The target is a bacterial C_GCAxxG_C_C family protein.

Target sequence: MYEDKHKGCARCTVAALQDAIDFIPADEALFRTASCLDGGATPDNSASCGAFTGSGMVIGWLCGTERFGDNSLSHELIHKVHKRFKEEHGSVICKKVRKSADGKCPEVVGMAAKWTAEILLRQFAQYE

Starting nanobody, numbered sequentially along the chain: EVQLVESGGGLVQAGGSLRLSCVASGITLSEYLMAWYRQPPGNERDWVATILYEAIRYADSVKGRFTVSRDNAKNTLYLQMNSLEPEDTATYYCWDFHHNIWGQGTLVTVSS

Co-folded model of the target and the binder:
Amino acid sequence: MYEDKHKGCARCTVAALQDAIDFIPADEALFRTASCLDGGATPDNSASCGAFTGSGMVIGWLCGTERFGDNSLSHELIHKVHKRFKEEHGSVICKKVRKSADGKCPEVVGMAAKWTAEILLRQFAQYE
Amino acid sequence: EVQLVESGGGLVQAGGSLRLSCVASGITLSEYLMAWYRQPPGNERDWVATILYEAIRYADSVKGRFTVSRDNAKNTLYLQMNSLEPEDTATYYCWDFHHNIWGQGTLVTVSS
């Protein structure tokens, strides 16, 4: 099974995004908070895919505002990631995504990180 | 309306130091990802450093020489630049990631 903590999809997605984009700083607290979302956050994989939720964690961290502030940018960007998941896998639910990917969760993580990085860079391309 | 204003640029000899300031209005800058970029004459903007809460990252070319910091009471971002080299000559900009707002920049010239 692909639920090994050392291969966890949420943590891997957070790490991949922090490595992929030069201006994104690494943050150990963010990485640690992803740990409970690995493996669809449930024994039966009936909750959200960690590659999706990990992407959302990075987006929220980067695009967040003051405490209880406006979250419209965060929502706009995670909705684009959600659209890619729906197109590729038909769902963001862990067990359905796993079935769609023939159990190849590392490829799901890789593609989710790529999609999220493209979305972030496209949103802010002039920053380079 | 969010505005960022850089200052502190000038002419400095190689090996010298400068501290750049970026004063923000319209946001509490400690709540947002803030970055320093620089644009050398005739070149594209290059990323220099980022700060978000306590997470800080530097470009390899400035590690150990540059330090980013904030003064939250003054809503100001700083870039302390030490051991300056002629290749550090550029217009330096601060950037608010969330709002995609840039300052007008402050010119740093490092003479050989």

All structures and binding outcomes here are computational predictions, and none has been measured.

Problem: The starting nanobody is the first parent, meaning the best design so far. Its A55, in CDR2, rests against target P25 and W61. What would you expect A55Q to do to binding strength, if anything?

Solution: Probably weaken it greatly. The variant has no reliable modelled pose and is dropped. Glutamine may be too long and polar for this spot.

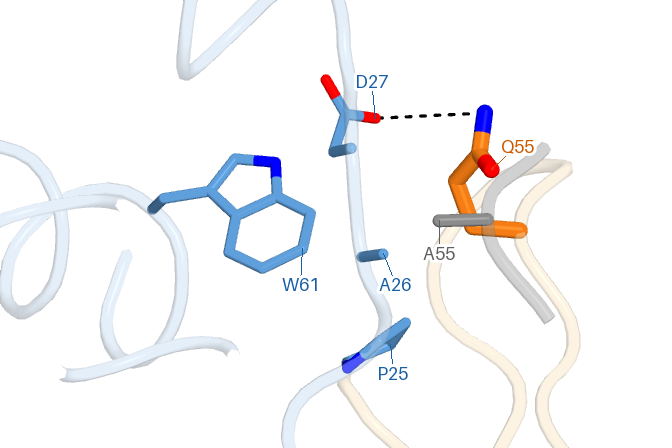
Swap A55Q near target P25 and W61, with the old side chain gray, the new one orange and target residues blue. The close-ups each come from a single predicted structure, whose polar contacts are dashed; the discussion ignores those that don't recur across predictions.

Problem: Binder F97, in CDR3, lies against target F23, L62, C63 and F124. Is the predicted effect of F97I on affinity enhancing, neutral or detrimental?

Solution: Strongly detrimental, so the parent stays. No convincing complex emerges. Isoleucine is hydrophobic too, but probably cannot fill this patch as a broad ring does.

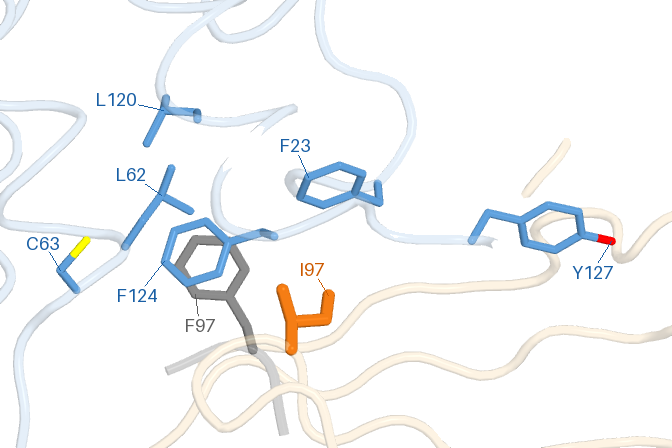
Swap F97I near target F23, L62, C63 and F124.

Problem: In CDR2, L52 touches target W61, while Y53 only grazes target T65. What does L52K+Y53T do to predicted affinity?

Solution: Leaves it about unchanged, and neither swap is kept. K52 still touches W61 and hydrogen-bonds to the backbone of W61 and G64. T53 makes no lasting contact, and binder F97 loses target C63. Gains and losses may cancel.

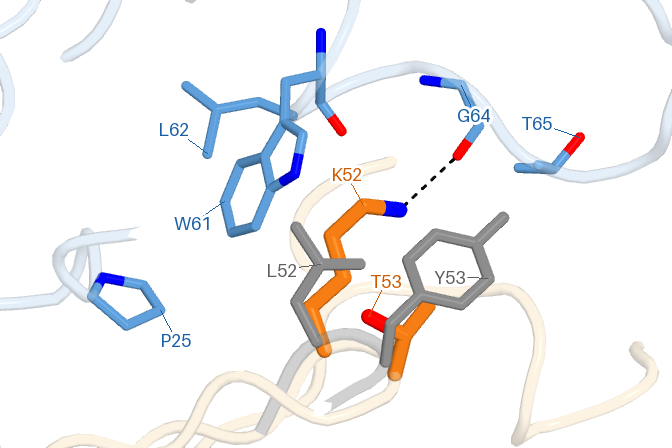
Swaps L52K+Y53T near target W61, G64 and T65.

Problem: Binder F97 covers target F23, L62, C63 and F124. Does the F97V variant gain or lose predicted affinity?

Solution: It loses affinity and is set aside. Its placement is uncertain, but valine plausibly leaves much of the patch uncovered.

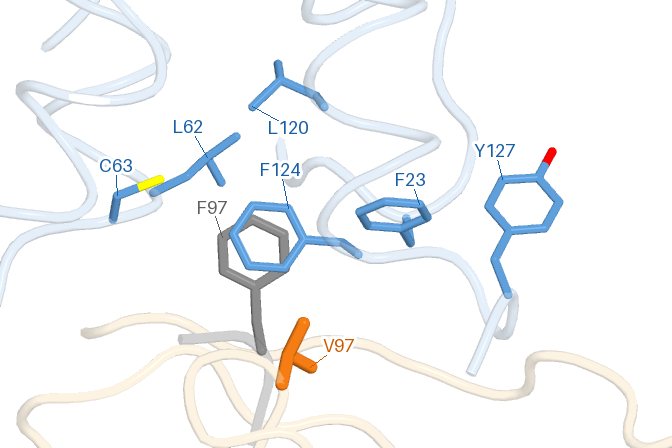
Swap F97V near target F23, L62, C63 and F124.

Problem: Binder A55 meets target P25 and W61. H98, in CDR3, touches target C63 and L73 and hydrogen-bonds to the C63 backbone. How would you expect A55N+H98K to affect binding?

Solution: Probably weaken it, so the parent stands. No dependable pose is found. Crowding at 55 or loss of the ring at 98 could be responsible.

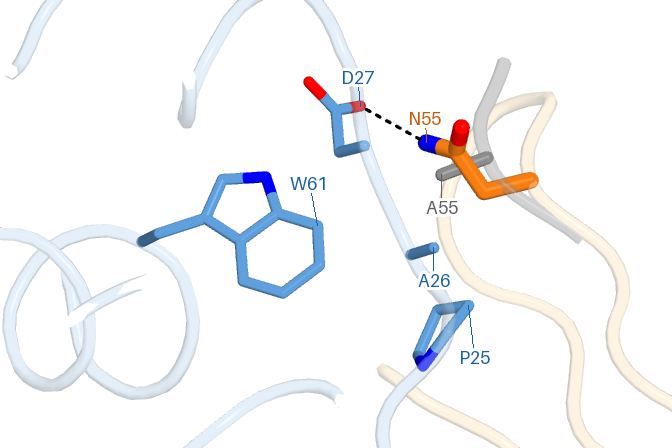
Swap A55N near target P25 and W61.

Problem: Binder H98 sits against target C63 and L73, bonded to the C63 backbone. Classify the predicted effect of H98W alone.

Solution: Strongly detrimental, and the swap is dropped. The model cannot place this variant with confidence. Tryptophan's fused rings may be too bulky here.

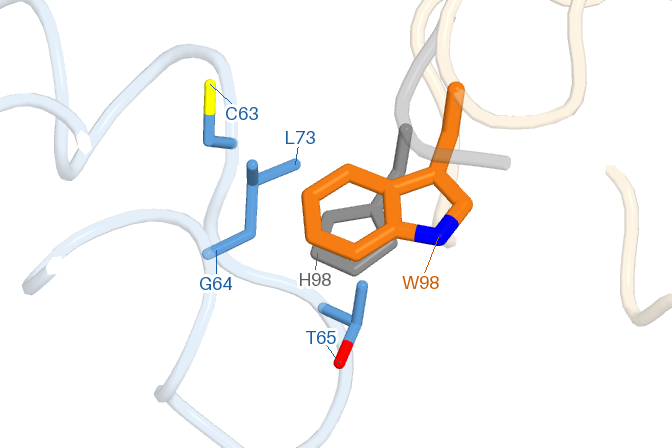
Swap H98W near target C63 and L73.

Problem: R57, in CDR2, hydrogen-bonds to the backbone of target I21, D22 and I24 and leans on D22 and P25. Say what R57M does to predicted affinity.

Solution: Lowers it sharply, so arginine stays. No trustworthy pose results. Methionine is long but cannot donate side-chain hydrogen bonds, which this target loop probably needs.

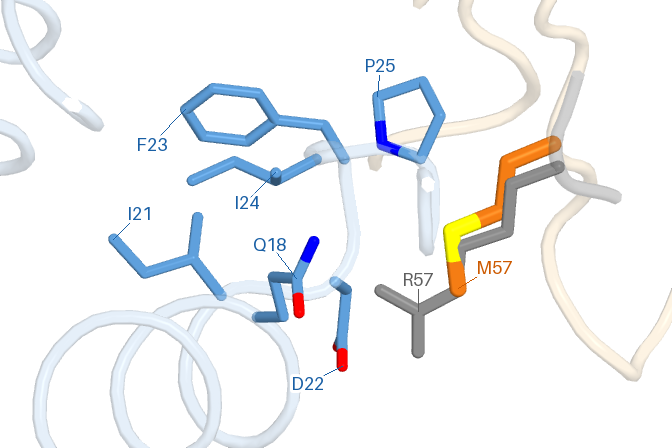
Swap R57M near target I21, D22, I24 and P25.

Problem: E31, in CDR1, touches target E66, and binder L52 touches target W61. Is E31I+L52R predicted to gain or lose affinity?

Solution: It gains affinity and becomes the parent. I31 still touches E66, while R52 keeps W61 and hydrogen-bonds to the backbone of W61, L62 and G64. Those bonds may help, as may removing a negative charge beside E66, but the swaps cannot be credited separately.

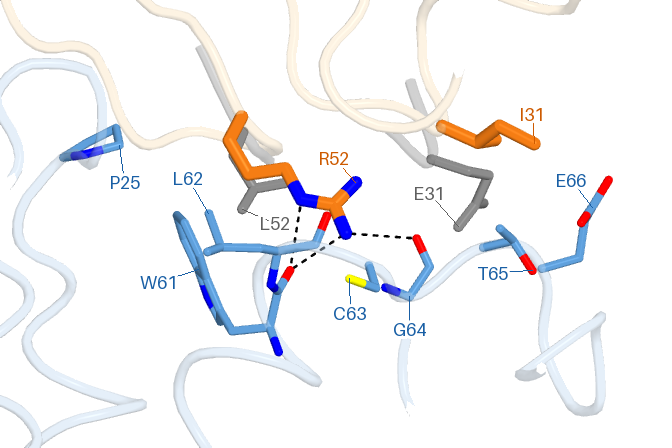
Swaps E31I+L52R near target W61, L62, G64 and E66.

Problem: In this parent, F97 still contacts target F23, L62, C63 and F124. What would you expect of F97K?

Solution: Probably weaker binding, so it is not kept. K97 touches F23 and F124 and bonds to the F124 backbone, but loses L62 and C63. Binder L33 picks up target L62 and F124, yet binder W95 loses F23 and F124, and binder H98 loses its C63 bond. A charged chain seems a poor fit for this hydrophobic patch.

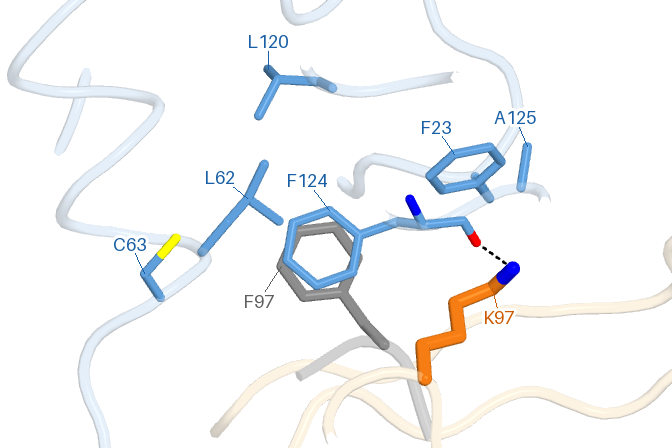
Swap F97K near target F23, L62, C63 and F124.

Problem: Binder I31 touches target E66, and binder Y53 now rests on target W61. Is I31V+Y53P predicted to be enhancing, neutral or detrimental?

Solution: Strongly detrimental, and both swaps are dropped. No reliable complex is modelled. Proline may distort CDR2 as well as removing a ring, though valine could share the blame.

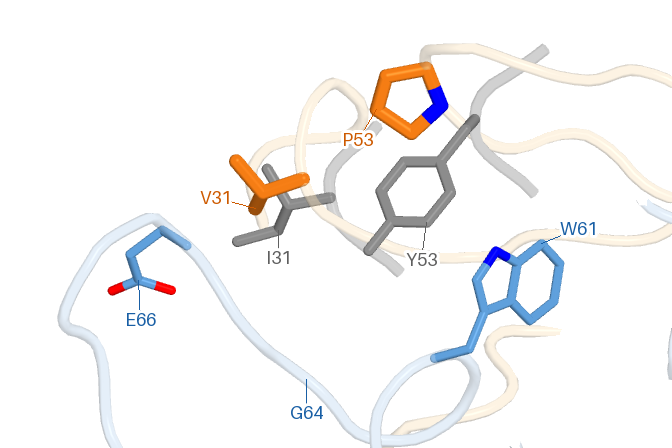
Swaps I31V+Y53P near target W61 and E66.

Problem: T50, in CDR2, touches target F23 and P25 and hydrogen-bonds to the F23 backbone. N100, in CDR3, touches target F124. What does T50A+N100D do to predicted affinity?

Solution: Lowers it greatly, so the parent stays. A50 retains the packing without the bond, and D100 has no stable contact. Binder W95 also loses target F124, and binder F97 loses C63. New contacts in CDR1 and CDR2 apparently cannot compensate, and either swap could be the cause.

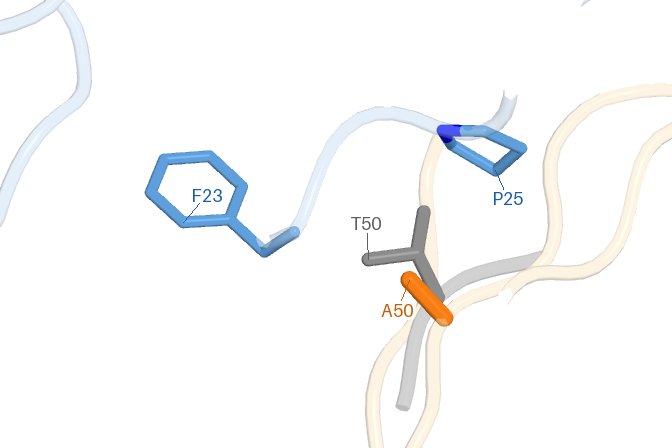
Swap T50A near target F23 and P25.

Problem: Binder F97 spans target F23, L62, C63 and F124, with binder N100 also on F124. Does F97P+N100D gain or lose predicted affinity?

Solution: It loses heavily and is discarded, with no credible pose. Losing the aromatic ring is a likely cause, although N100D may contribute.

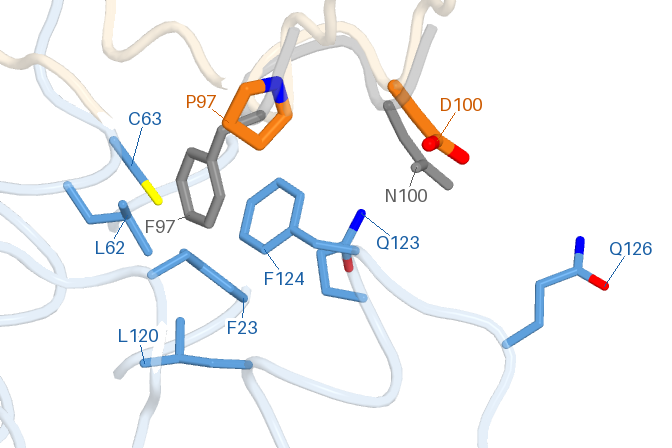
Swaps F97P+N100D near target F23, L62, C63 and F124.

Problem: Binder R57 now bonds to the backbone of target Q18, I21, D22 and I24 and touches D22 and P25. How would you expect R57Y to change binding?

Solution: Probably weaken it, so it is not adopted. Y57 keeps P25 and bonds to target D27, and binder Y37 bonds to D22. However, the backbone bonds from 57 vanish and binder T50 and A55 lose packing. A flexible, positive donor seems to suit this acidic loop better.

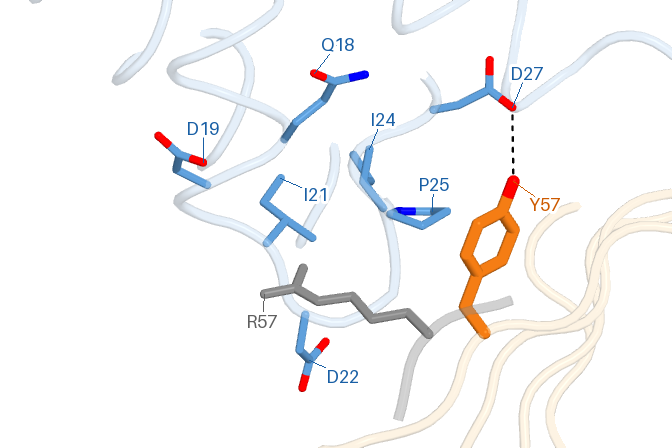
Swap R57Y near target D22, I24, P25 and D27.

Problem: Binder R52 lies on target W61 and bonds to the backbone of W61, L62 and G64. Classify the predicted effect of R52Y.

Solution: Roughly neutral, and arginine stays. Y52 keeps the W61 bond and packs against W61 and L62, while binder H98 gains a bond to the L62 backbone. These gains may offset the lost bonds and some lost packing elsewhere, suggesting that charge is not essential at 52.

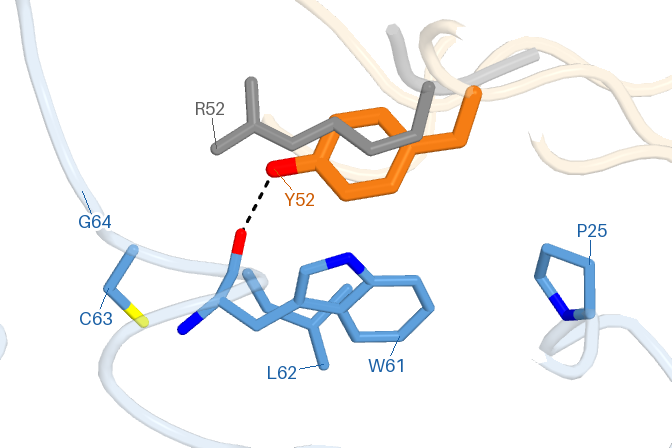
Swap R52Y near target W61, L62 and G64.

Problem: Binder A55 contacts target P25 and W61, and binder N100 contacts target F124. Say what A55Y+N100M does to predicted affinity.

Solution: Lowers it steeply, and the parent stands. The complex cannot be modelled with confidence. The result fits limited room at 55, but methionine's share is unknown.

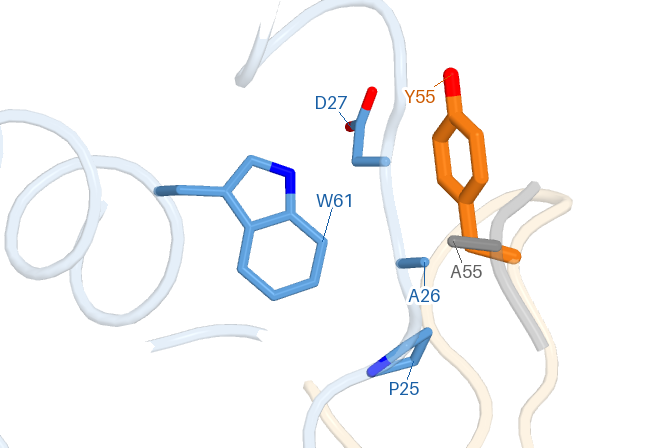
Swap A55Y near target P25 and W61.

Problem: In this parent, H98 touches target L73 and bonds to the target's C63 backbone. Is H98Y predicted to gain or lose affinity?

Solution: It gains affinity and becomes the parent. Y98 gives up the backbone bond but packs against target C63, T65 and L73 and hydrogen-bonds to D70. Tyrosine seems to supply reach and a polar tip without tryptophan's width.

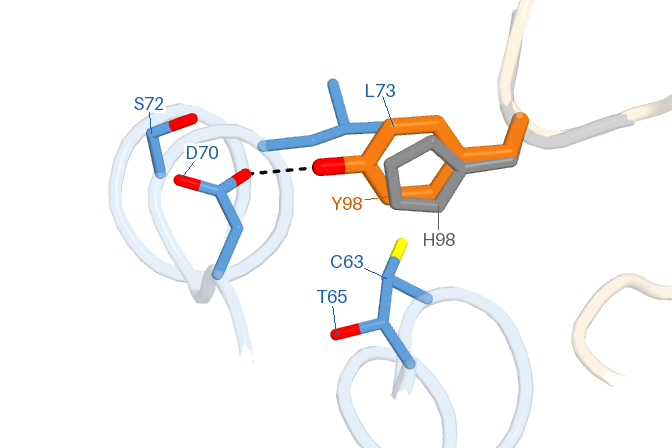
Swap H98Y near target C63, T65, D70 and L73.

Problem: Binder Y98 contacts target C63, T65 and L73 and bonds to D70. What would you expect Y98L to do to binding?

Solution: Probably weaken it greatly, so tyrosine stays. L98 keeps C63 and L73 but loses T65 and D70, and binder F97 loses C63. Hydrophobic contact alone appears insufficient.

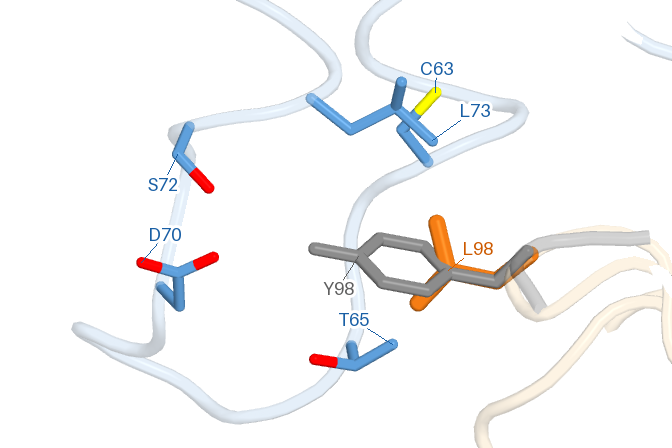
Swap Y98L near target C63, T65, D70 and L73.

Problem: Binder I31 now touches target T65 and E66. Binder R57 bonds to the backbone of target Q18, I21, D22 and I24 and touches D22 and P25. Is I31T+R57K predicted to be enhancing, neutral or detrimental?

Solution: Enhancing, and this variant becomes the parent. T31 keeps only T65, while K57 keeps P25 and the D22 and I24 bonds. Elsewhere, binder Y53 bonds to the target's W61 backbone, and framework R45 touches target Y127 and bonds to it through its own backbone. The swapped residues make fewer contacts, so the gain may reflect a slight repositioning, attributable to neither swap alone.

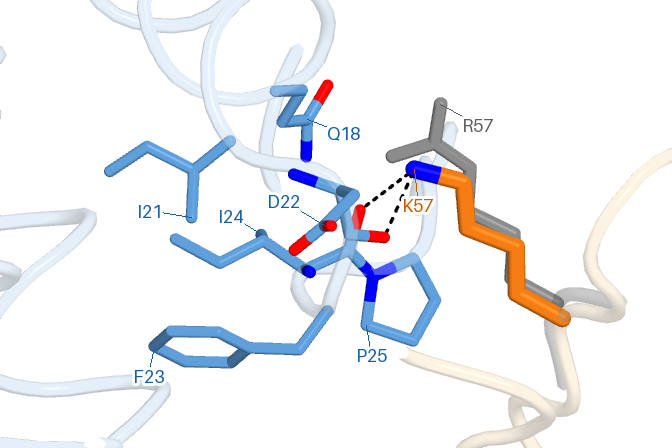
Swap R57K near target D22, I24 and P25.

Problem: Binder F97 remains against target F23, L62, C63 and F124. What does F97N do to predicted affinity?

Solution: Lowers it, so phenylalanine stays. N97 keeps only L62 and F124, and binder A55, W95 and N100 each lose contact with a target residue. A small polar side chain probably covers this patch poorly.

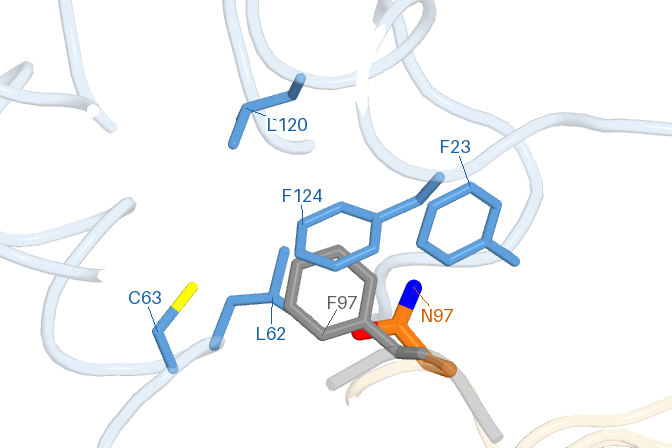
Swap F97N near target F23, L62, C63 and F124.

The best design carries E31T+L52R+R57K+H98Y relative to the start. It has a confidently modelled interface and is predicted to bind far better.

Final sequence: EVQLVESGGGLVQAGGSLRLSCVASGITLSTYLMAWYRQPPGNERDWVATIRYEAIKYADSVKGRFTVSRDNAKNTLYLQMNSLEPEDTATYYCWDFYHNIWGQGTLVTVSS

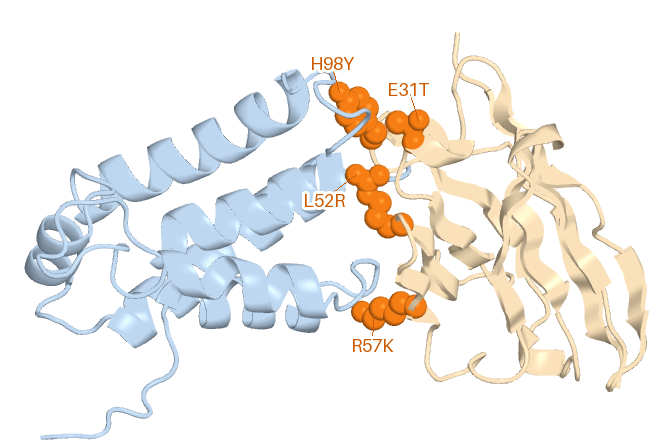
The whole final complex, with the target pale blue, the binder pale orange and side chains that differ from the start as orange spheres.

For this target, the predictions favor phenylalanine at binder position 97, covering target F23, L62, C63 and F124, with binder W95 alongside. At 98 they favor tyrosine, which combines packing with a bond to target D70. In CDR2 they favor a small alanine at 55, a positive hydrogen-bond donor at 57 for the target's D22–I24 backbone, and arginine or tyrosine at 52 against target W61. The best model also has an uncharged residue at 31 and retains T50, Y53 and N100, though these positions were changed only in pairs. The predictions argue against aliphatic or polar replacements at 97, tryptophan or leucine at 98, methionine or tyrosine at 57, and extra bulk at 55.